Scientist: The surface our binder covers is largely acidic, a spread of strands and loops on a CENP-V/GFA domain-containing protein from Alphaproteobacteria. The binder is a 63-residue miniprotein.

Target: MDKIYEGGCRCGAVRYKVEGAPQIVGLCHCAECRKETGSAFLHYADWPMDRFSVEGRYETYDGRSFCPRCGGTLFHLSEEESRAEIAIASLDAAPSAFTPHREGWIKRRESWLTACPEAEQFKEDPV

Starting binder: MITVLNPQGKPFRLTRRRLRRLIRRLLRRGTPAQVMSLAERLEDPEAREIFFRILAEYRARNQ

Colleague: The binder's first helix lays arginines near target E32, D62, E85 and D125, while its two strands cover the target loop around E80. Every structure and binding outcome here is computed, not measured.

Scientist: Each step edits the working design, the best so far. Take F12L with L14Q, in the binder's second strand. F12 rests against target E79 and E80, and L14 against E80. True or false: this would cost some binding.

Colleague: False; predicted binding is retained. L12 touches the same glutamates, and Q14 adds a hydrogen bond to E80 without evident benefit. The starting binder remains the working design.

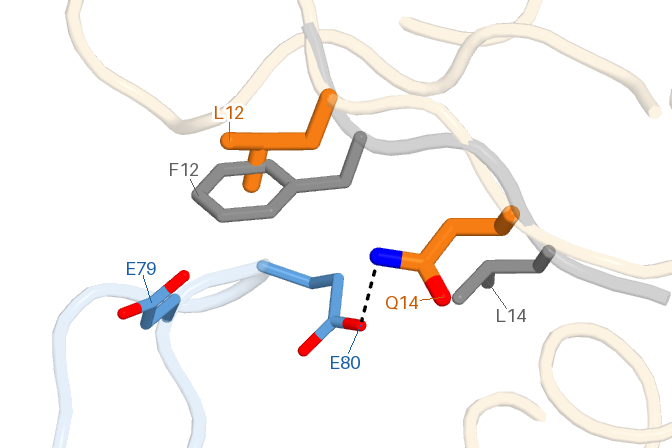
F12L and L14Q beside target E79 and E80, with old side chains gray, new ones orange and target residues blue. The close-ups each come from a single predicted structure, whose polar contacts are dashed; the description keeps to bonds found in a majority of the models.

Scientist: Now F12L with L27R. In the first helix, L27 leans on target V127, and their backbones share a hydrogen bond. Is binding better, or not?

Colleague: Better, the prediction says, and both edits carry forward. R27 keeps the backbone link and adds a hydrogen bond to V127's backbone. Binder K10 and R24 gain salt bridges to target E79 and E32. Arginine plausibly suits the target's acidic tail, though neither edit is tested alone.

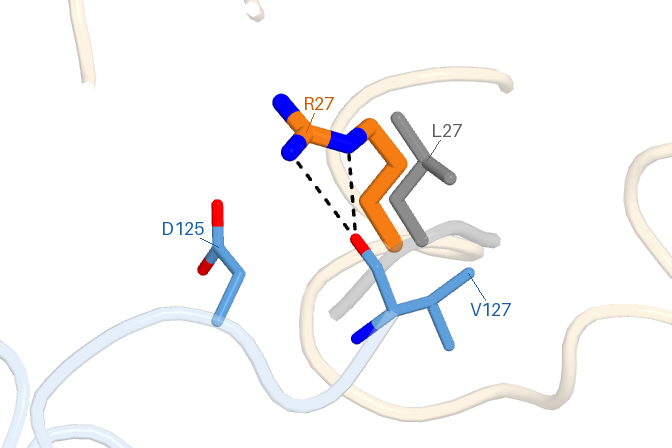
L27R near target D125 and V127.

Scientist: Binder R28, in the same helix, touches target C28, C30 and W105 and forms salt bridges with E32 and D125. Does R28M disrupt association?

Colleague: No, modelled association is essentially unaffected. Methionine keeps only the C30 contact, so those salt bridges appear dispensable. With no gain, R28 stays.

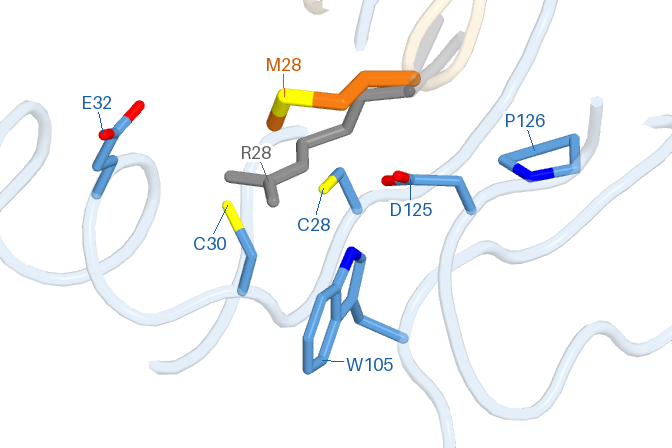
R28M among target C28, C30, E32, W105 and D125.

Scientist: M1, at the binder's start, has no lasting contact with the target. Is M1G an improvement?

Colleague: No; it is predicted to be neither better nor worse, and we leave it behind. Glycine makes no steady contact either. Binder R24 loses its bridge to target E32, apparently at no cost.

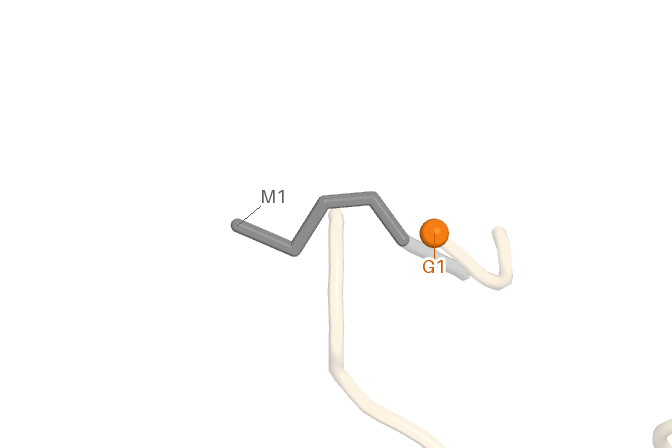
M1G, with no target residue close enough to draw.

Scientist: Next, Q8T with R41H. Q8, in a binder loop, hydrogen-bonds to target S82. R41, in the second helix, bonds to the backbone of target E80 and pairs with E81. Gain, loss or neutral?

Colleague: A large predicted loss, so both are dropped. The binder has no reliable placement. Histidine is shorter than arginine and mostly uncharged, so it may fail to hold that acidic loop, but Q8T could contribute too.

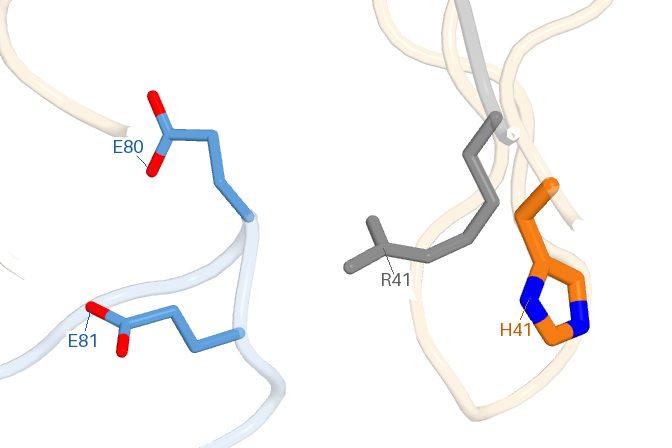
R41H beside target E80 and E81.

Scientist: In the binder's second helix, P32 sits against target V127, while M36 has no steady partner. True or false: P32R with M36K would cost binding.

Colleague: False; computed binding holds level, and the working design stands. R32 only grazes V127, and K36 finds no partner. Extra positive charge seems to do little without an acid to pair with.

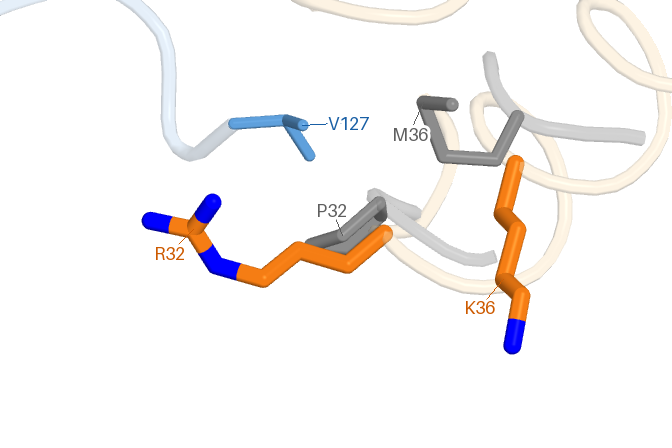
P32R and M36K with target V127.

Scientist: Back to binder R28, lying against target C28, C30 and W105 and paired with E32 and D125. Is binding better after R28Y, or not?

Colleague: Not. It's predicted to be far worse, so we keep arginine. Tyrosine touches only D125. Since methionine is tolerated, lost charge is an unlikely explanation; the site probably accepts a slender, flexible chain more readily than a rigid ring.

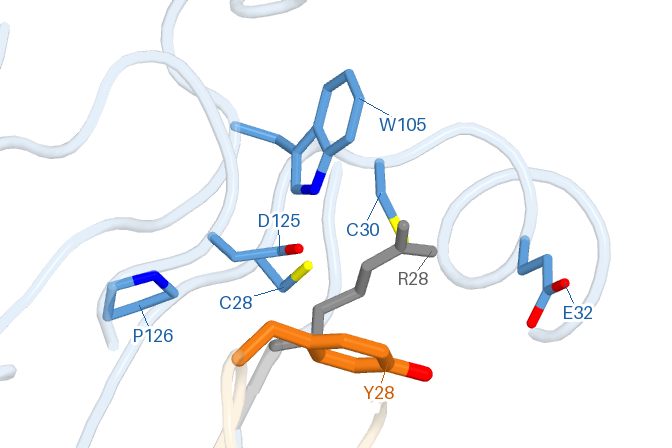
R28Y among target C28, C30, E32, W105 and D125.

Scientist: Consider L14N with R29Y. L14 touches target E80. R29, ending the first helix, lies against target Y44, pairs with E85 and bonds through its backbone to R102. Do these disrupt association?

Colleague: Yes, severely in the prediction, which settles on no dependable arrangement. Both are discarded. An earlier pair tolerates polar glutamine at 14, so I suspect R29Y, which removes the charge facing E85, though this step cannot separate them.

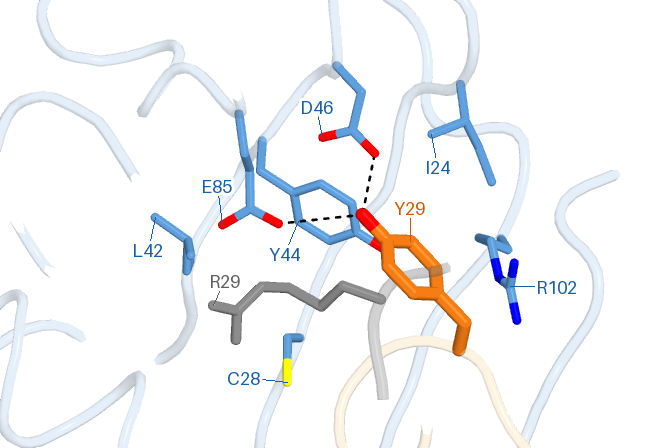
R29Y near target Y44, E85 and R102.

Scientist: G30, in the loop between the binder's first two helices, makes a backbone hydrogen bond to target R102. Is G30T an improvement?

Colleague: No, a major predicted regression, and glycine stays. The complex has no trustworthy geometry. Glycine fits tight spaces and allows unusual backbone angles, so branched threonine may crowd the target or distort the turn.

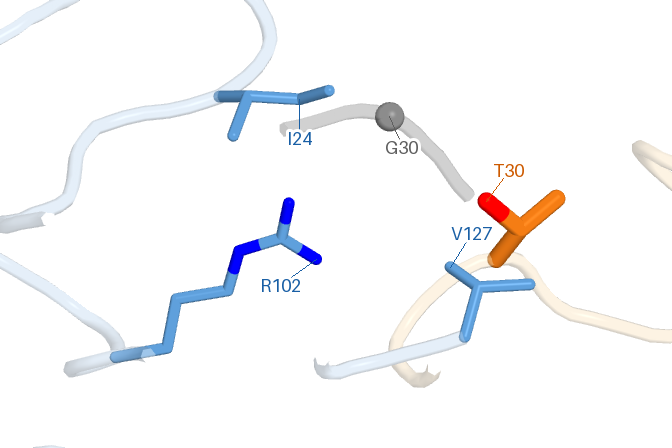
G30T laid onto the earlier design's pose, near target I24, R102 and V127.

Scientist: R21, in the binder's first helix, forms a salt bridge with target D62. How would you label R21Y: gain, loss or neutral?

Colleague: Neutral, as modelled, and not adopted. Tyrosine still rests against D62 and hydrogen-bonds to target H76, while binder R25 loses its own bond to H76. The exchanges may roughly cancel.

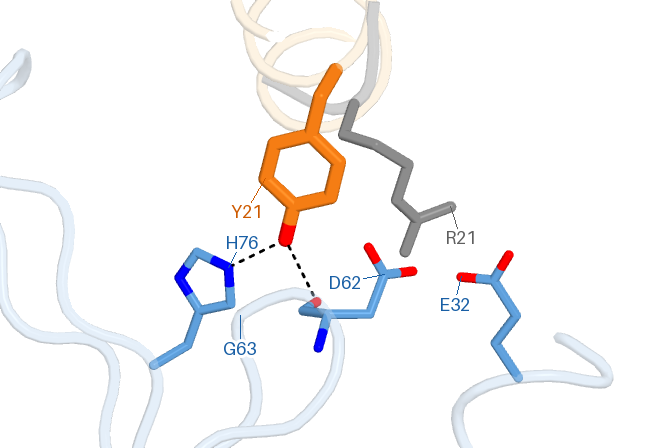
R21Y near target D62 and H76.

Scientist: Now L12F with R27P. L12 touches target E79 and E80, and R27 hydrogen-bonds to the backbone of target V127. True or false: the pair would cost binding.

Colleague: True, much of the predicted binding is lost, with no convincing docked position, so neither edit survives. Phenylalanine at 12 is already accommodated in the starting binder. Proline is the likelier cause, since it lacks a backbone amide hydrogen and tends to break helices.

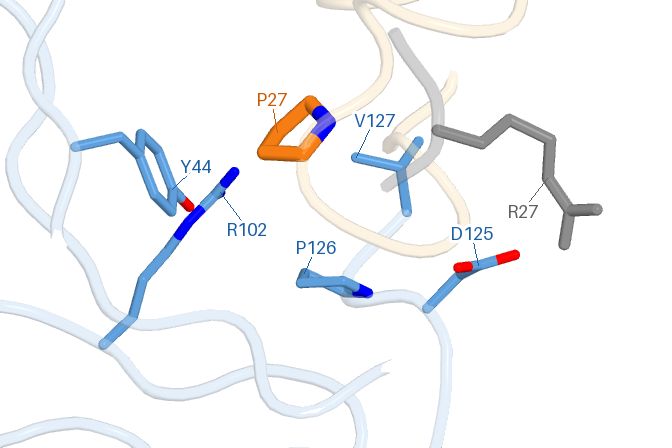
R27P laid onto the earlier design's pose, near target D125, P126 and V127.

Scientist: In the first helix, R21 pairs with target D62 and L22 lies against target E80. Is binding better after R21M with L22Y, or not?

Colleague: Not. It's computed to be much worse, and both are rejected. M21 touches D62 without a salt bridge. Y22 hydrogen-bonds to target E80 and E81, but binder R41 loses its bond to E80's backbone. Position 21 tolerates uncharged tyrosine, so I lean toward bulk at 22 unsettling this loop, without proof.

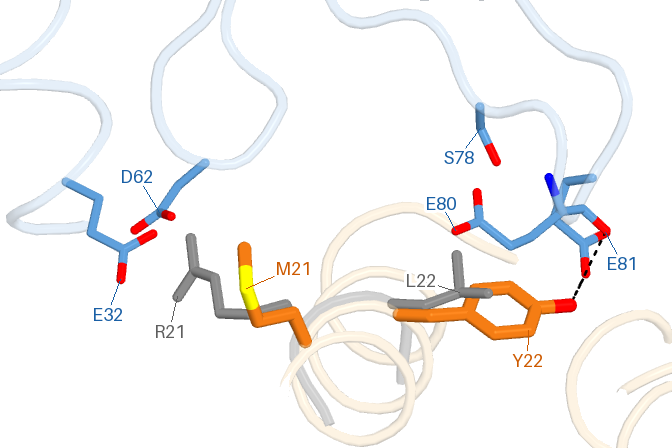
R21M and L22Y near target D62, E80 and E81.

Scientist: In the binder's strands, V4 just brushes target E80 and K10 pairs with target E79. Does V4I with K10R disrupt association?

Colleague: No, predicted association is about the same, and the working design is unchanged. I4 reaches E80 more fully, while R10 has no lasting partner. Either these contacts matter little or the changes offset each other.

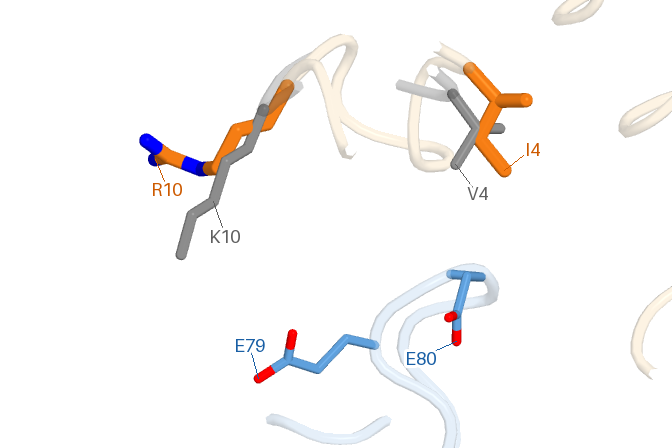
V4I and K10R beside target E79 and E80.

Scientist: Binder L22 again, resting against target E80. Does L22K represent an improvement?

Colleague: No, a steep regression in the prediction, so leucine remains. Lysine touches E80 but forms no salt bridge, and binder R18 loses its bridge to that glutamate. Together with the tyrosine variant, this suggests that 22 needs a compact, nonpolar side chain despite its acidic neighbours.

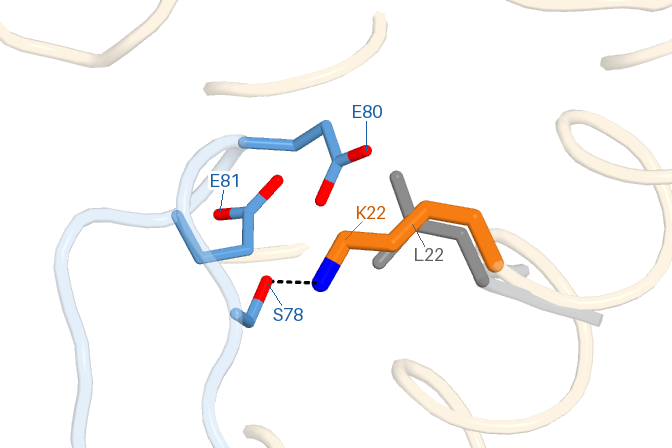
L22K near target S78, E80 and E81.

Scientist: Take L14F with Q34L. L14 touches target E80, and Q34, in the second helix, lies against target R83. Gain, loss or neutral?

Colleague: A predicted loss, clear but not drastic, and neither is kept. F14 and L34 retain the same partners, so the contacts explain little. Leucine may suit the charged surroundings of R83 poorly, but phenylalanine could equally be responsible.

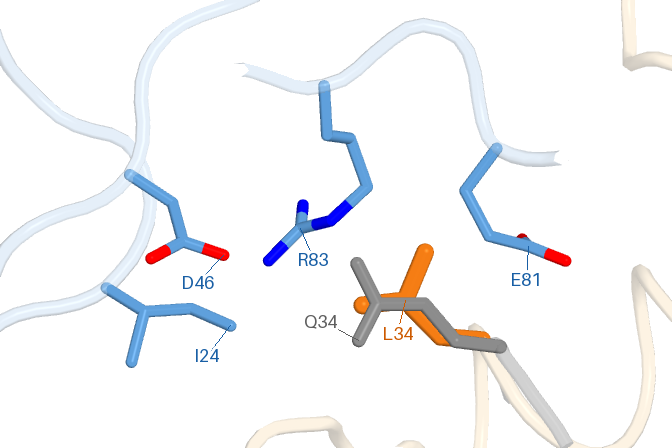
Q34L near target I24, D46 and R83.

Scientist: Next, G30L with R41G. Binder G30 bonds through its backbone to target R102, and R41 holds target E80 and E81. True or false: this would cost binding.

Colleague: True, the modelled loss is large, the binder's placement becomes uncertain, and both are dropped. Leucine puts bulk where threonine is already poorly tolerated, and glycine removes the side chain reaching the acidic loop. Either might be enough.

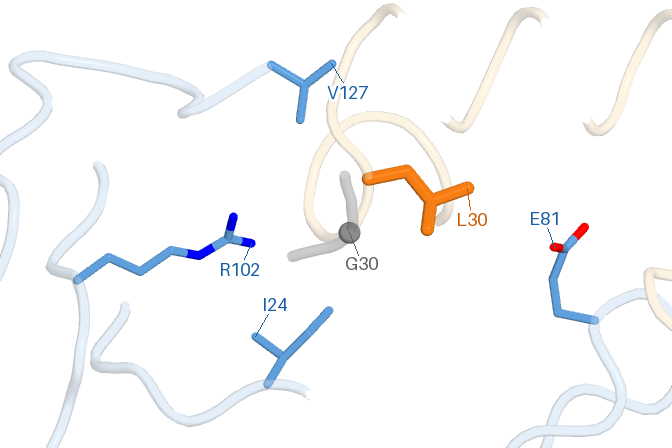
G30L laid onto the earlier design's pose, near target I24, R102 and V127.

Scientist: Binder Q34 lies against target R83. Is binding better after Q34R, or not?

Colleague: Better, yes, by prediction, and R34 joins the working design. It forms a salt bridge with target D46, hydrogen-bonds to Q23 and rests against I24 and R83. Reaching those new partners apparently outweighs the repulsion from R83's positive charge.

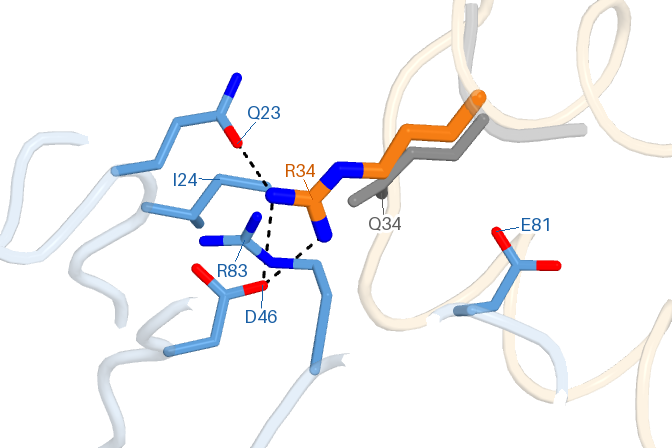
Q34R among target Q23, I24, D46 and R83.

Scientist: I2, in the binder's first strand, has no regular contact with the target. Does I2V disrupt association?

Colleague: No, association is expected to be unaffected. Valine stays clear of the target too, as suits a conservative edit away from the interface. We keep I2.

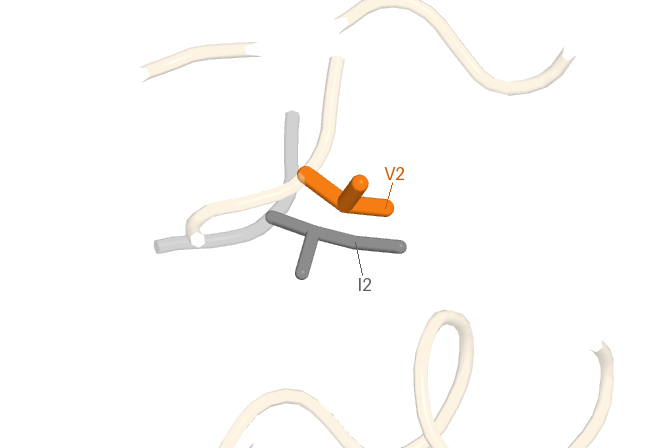
I2V, with no target residue close enough to draw.

Scientist: Binder Q8 hydrogen-bonds to target S82. Is Q8Y an improvement?

Colleague: No; predicted binding is neither better nor worse, so Q8 stays. Tyrosine rests against S82 without the hydrogen bond, suggesting that this bond is not essential.

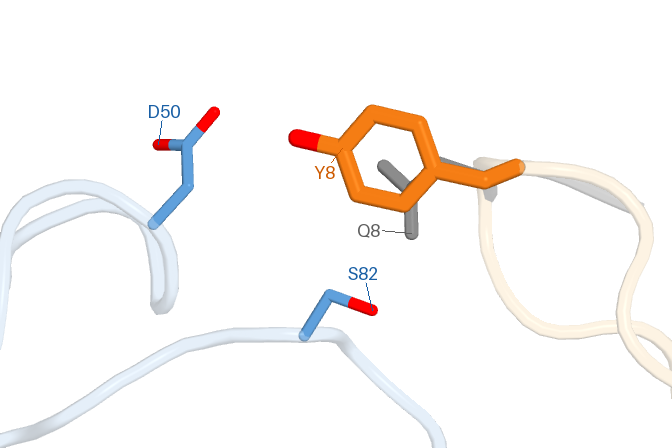
Q8Y near target D50 and S82.

Scientist: Which design comes out best overall?

Colleague: The one carrying F12L, L27R and Q34R. It is predicted to bind far better than the start, with a confidently modelled interface in which binder R27 also pairs with target D125.

Final binder: MITVLNPQGKPLRLTRRRLRRLIRRLRRRGTPARVMSLAERLEDPEAREIFFRILAEYRARNQ

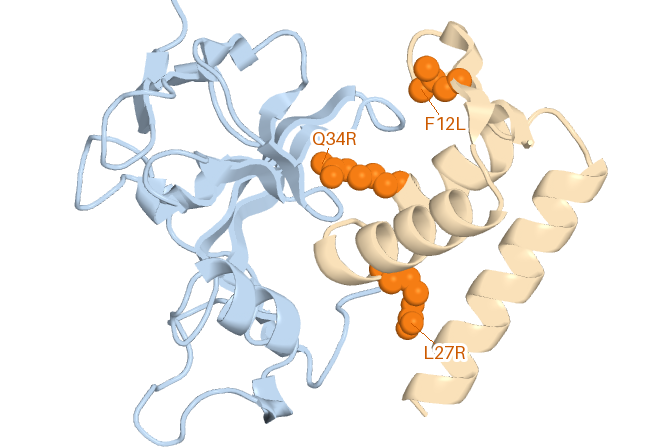
The whole final complex, target pale blue and binder pale orange, with the side chains changed by F12L, L27R and Q34R as orange spheres.

Scientist: So what does this target want from a binder?

Colleague: The predictions favor arginine where it can reach particular partners: at binder position 34, facing target D46 and Q23, and probably at 27, facing D125 and V127. They also favor keeping R29 by target E85 and R41 by E80 and E81, though that evidence comes from paired edits.

Shape matters too. The models prefer glycine at 30, by target R102, leucine at 22, against E80, and a flexible chain such as arginine or methionine at 28. Binder positions 1, 2, 8 and 21 tolerate some change.

The predictions argue against added bulk at 30, a ring at 28, lysine at 22, and probably tyrosine at 22 or proline at 27. Even on this acidic surface, positive charge is expected to help only where it fits and finds a partner.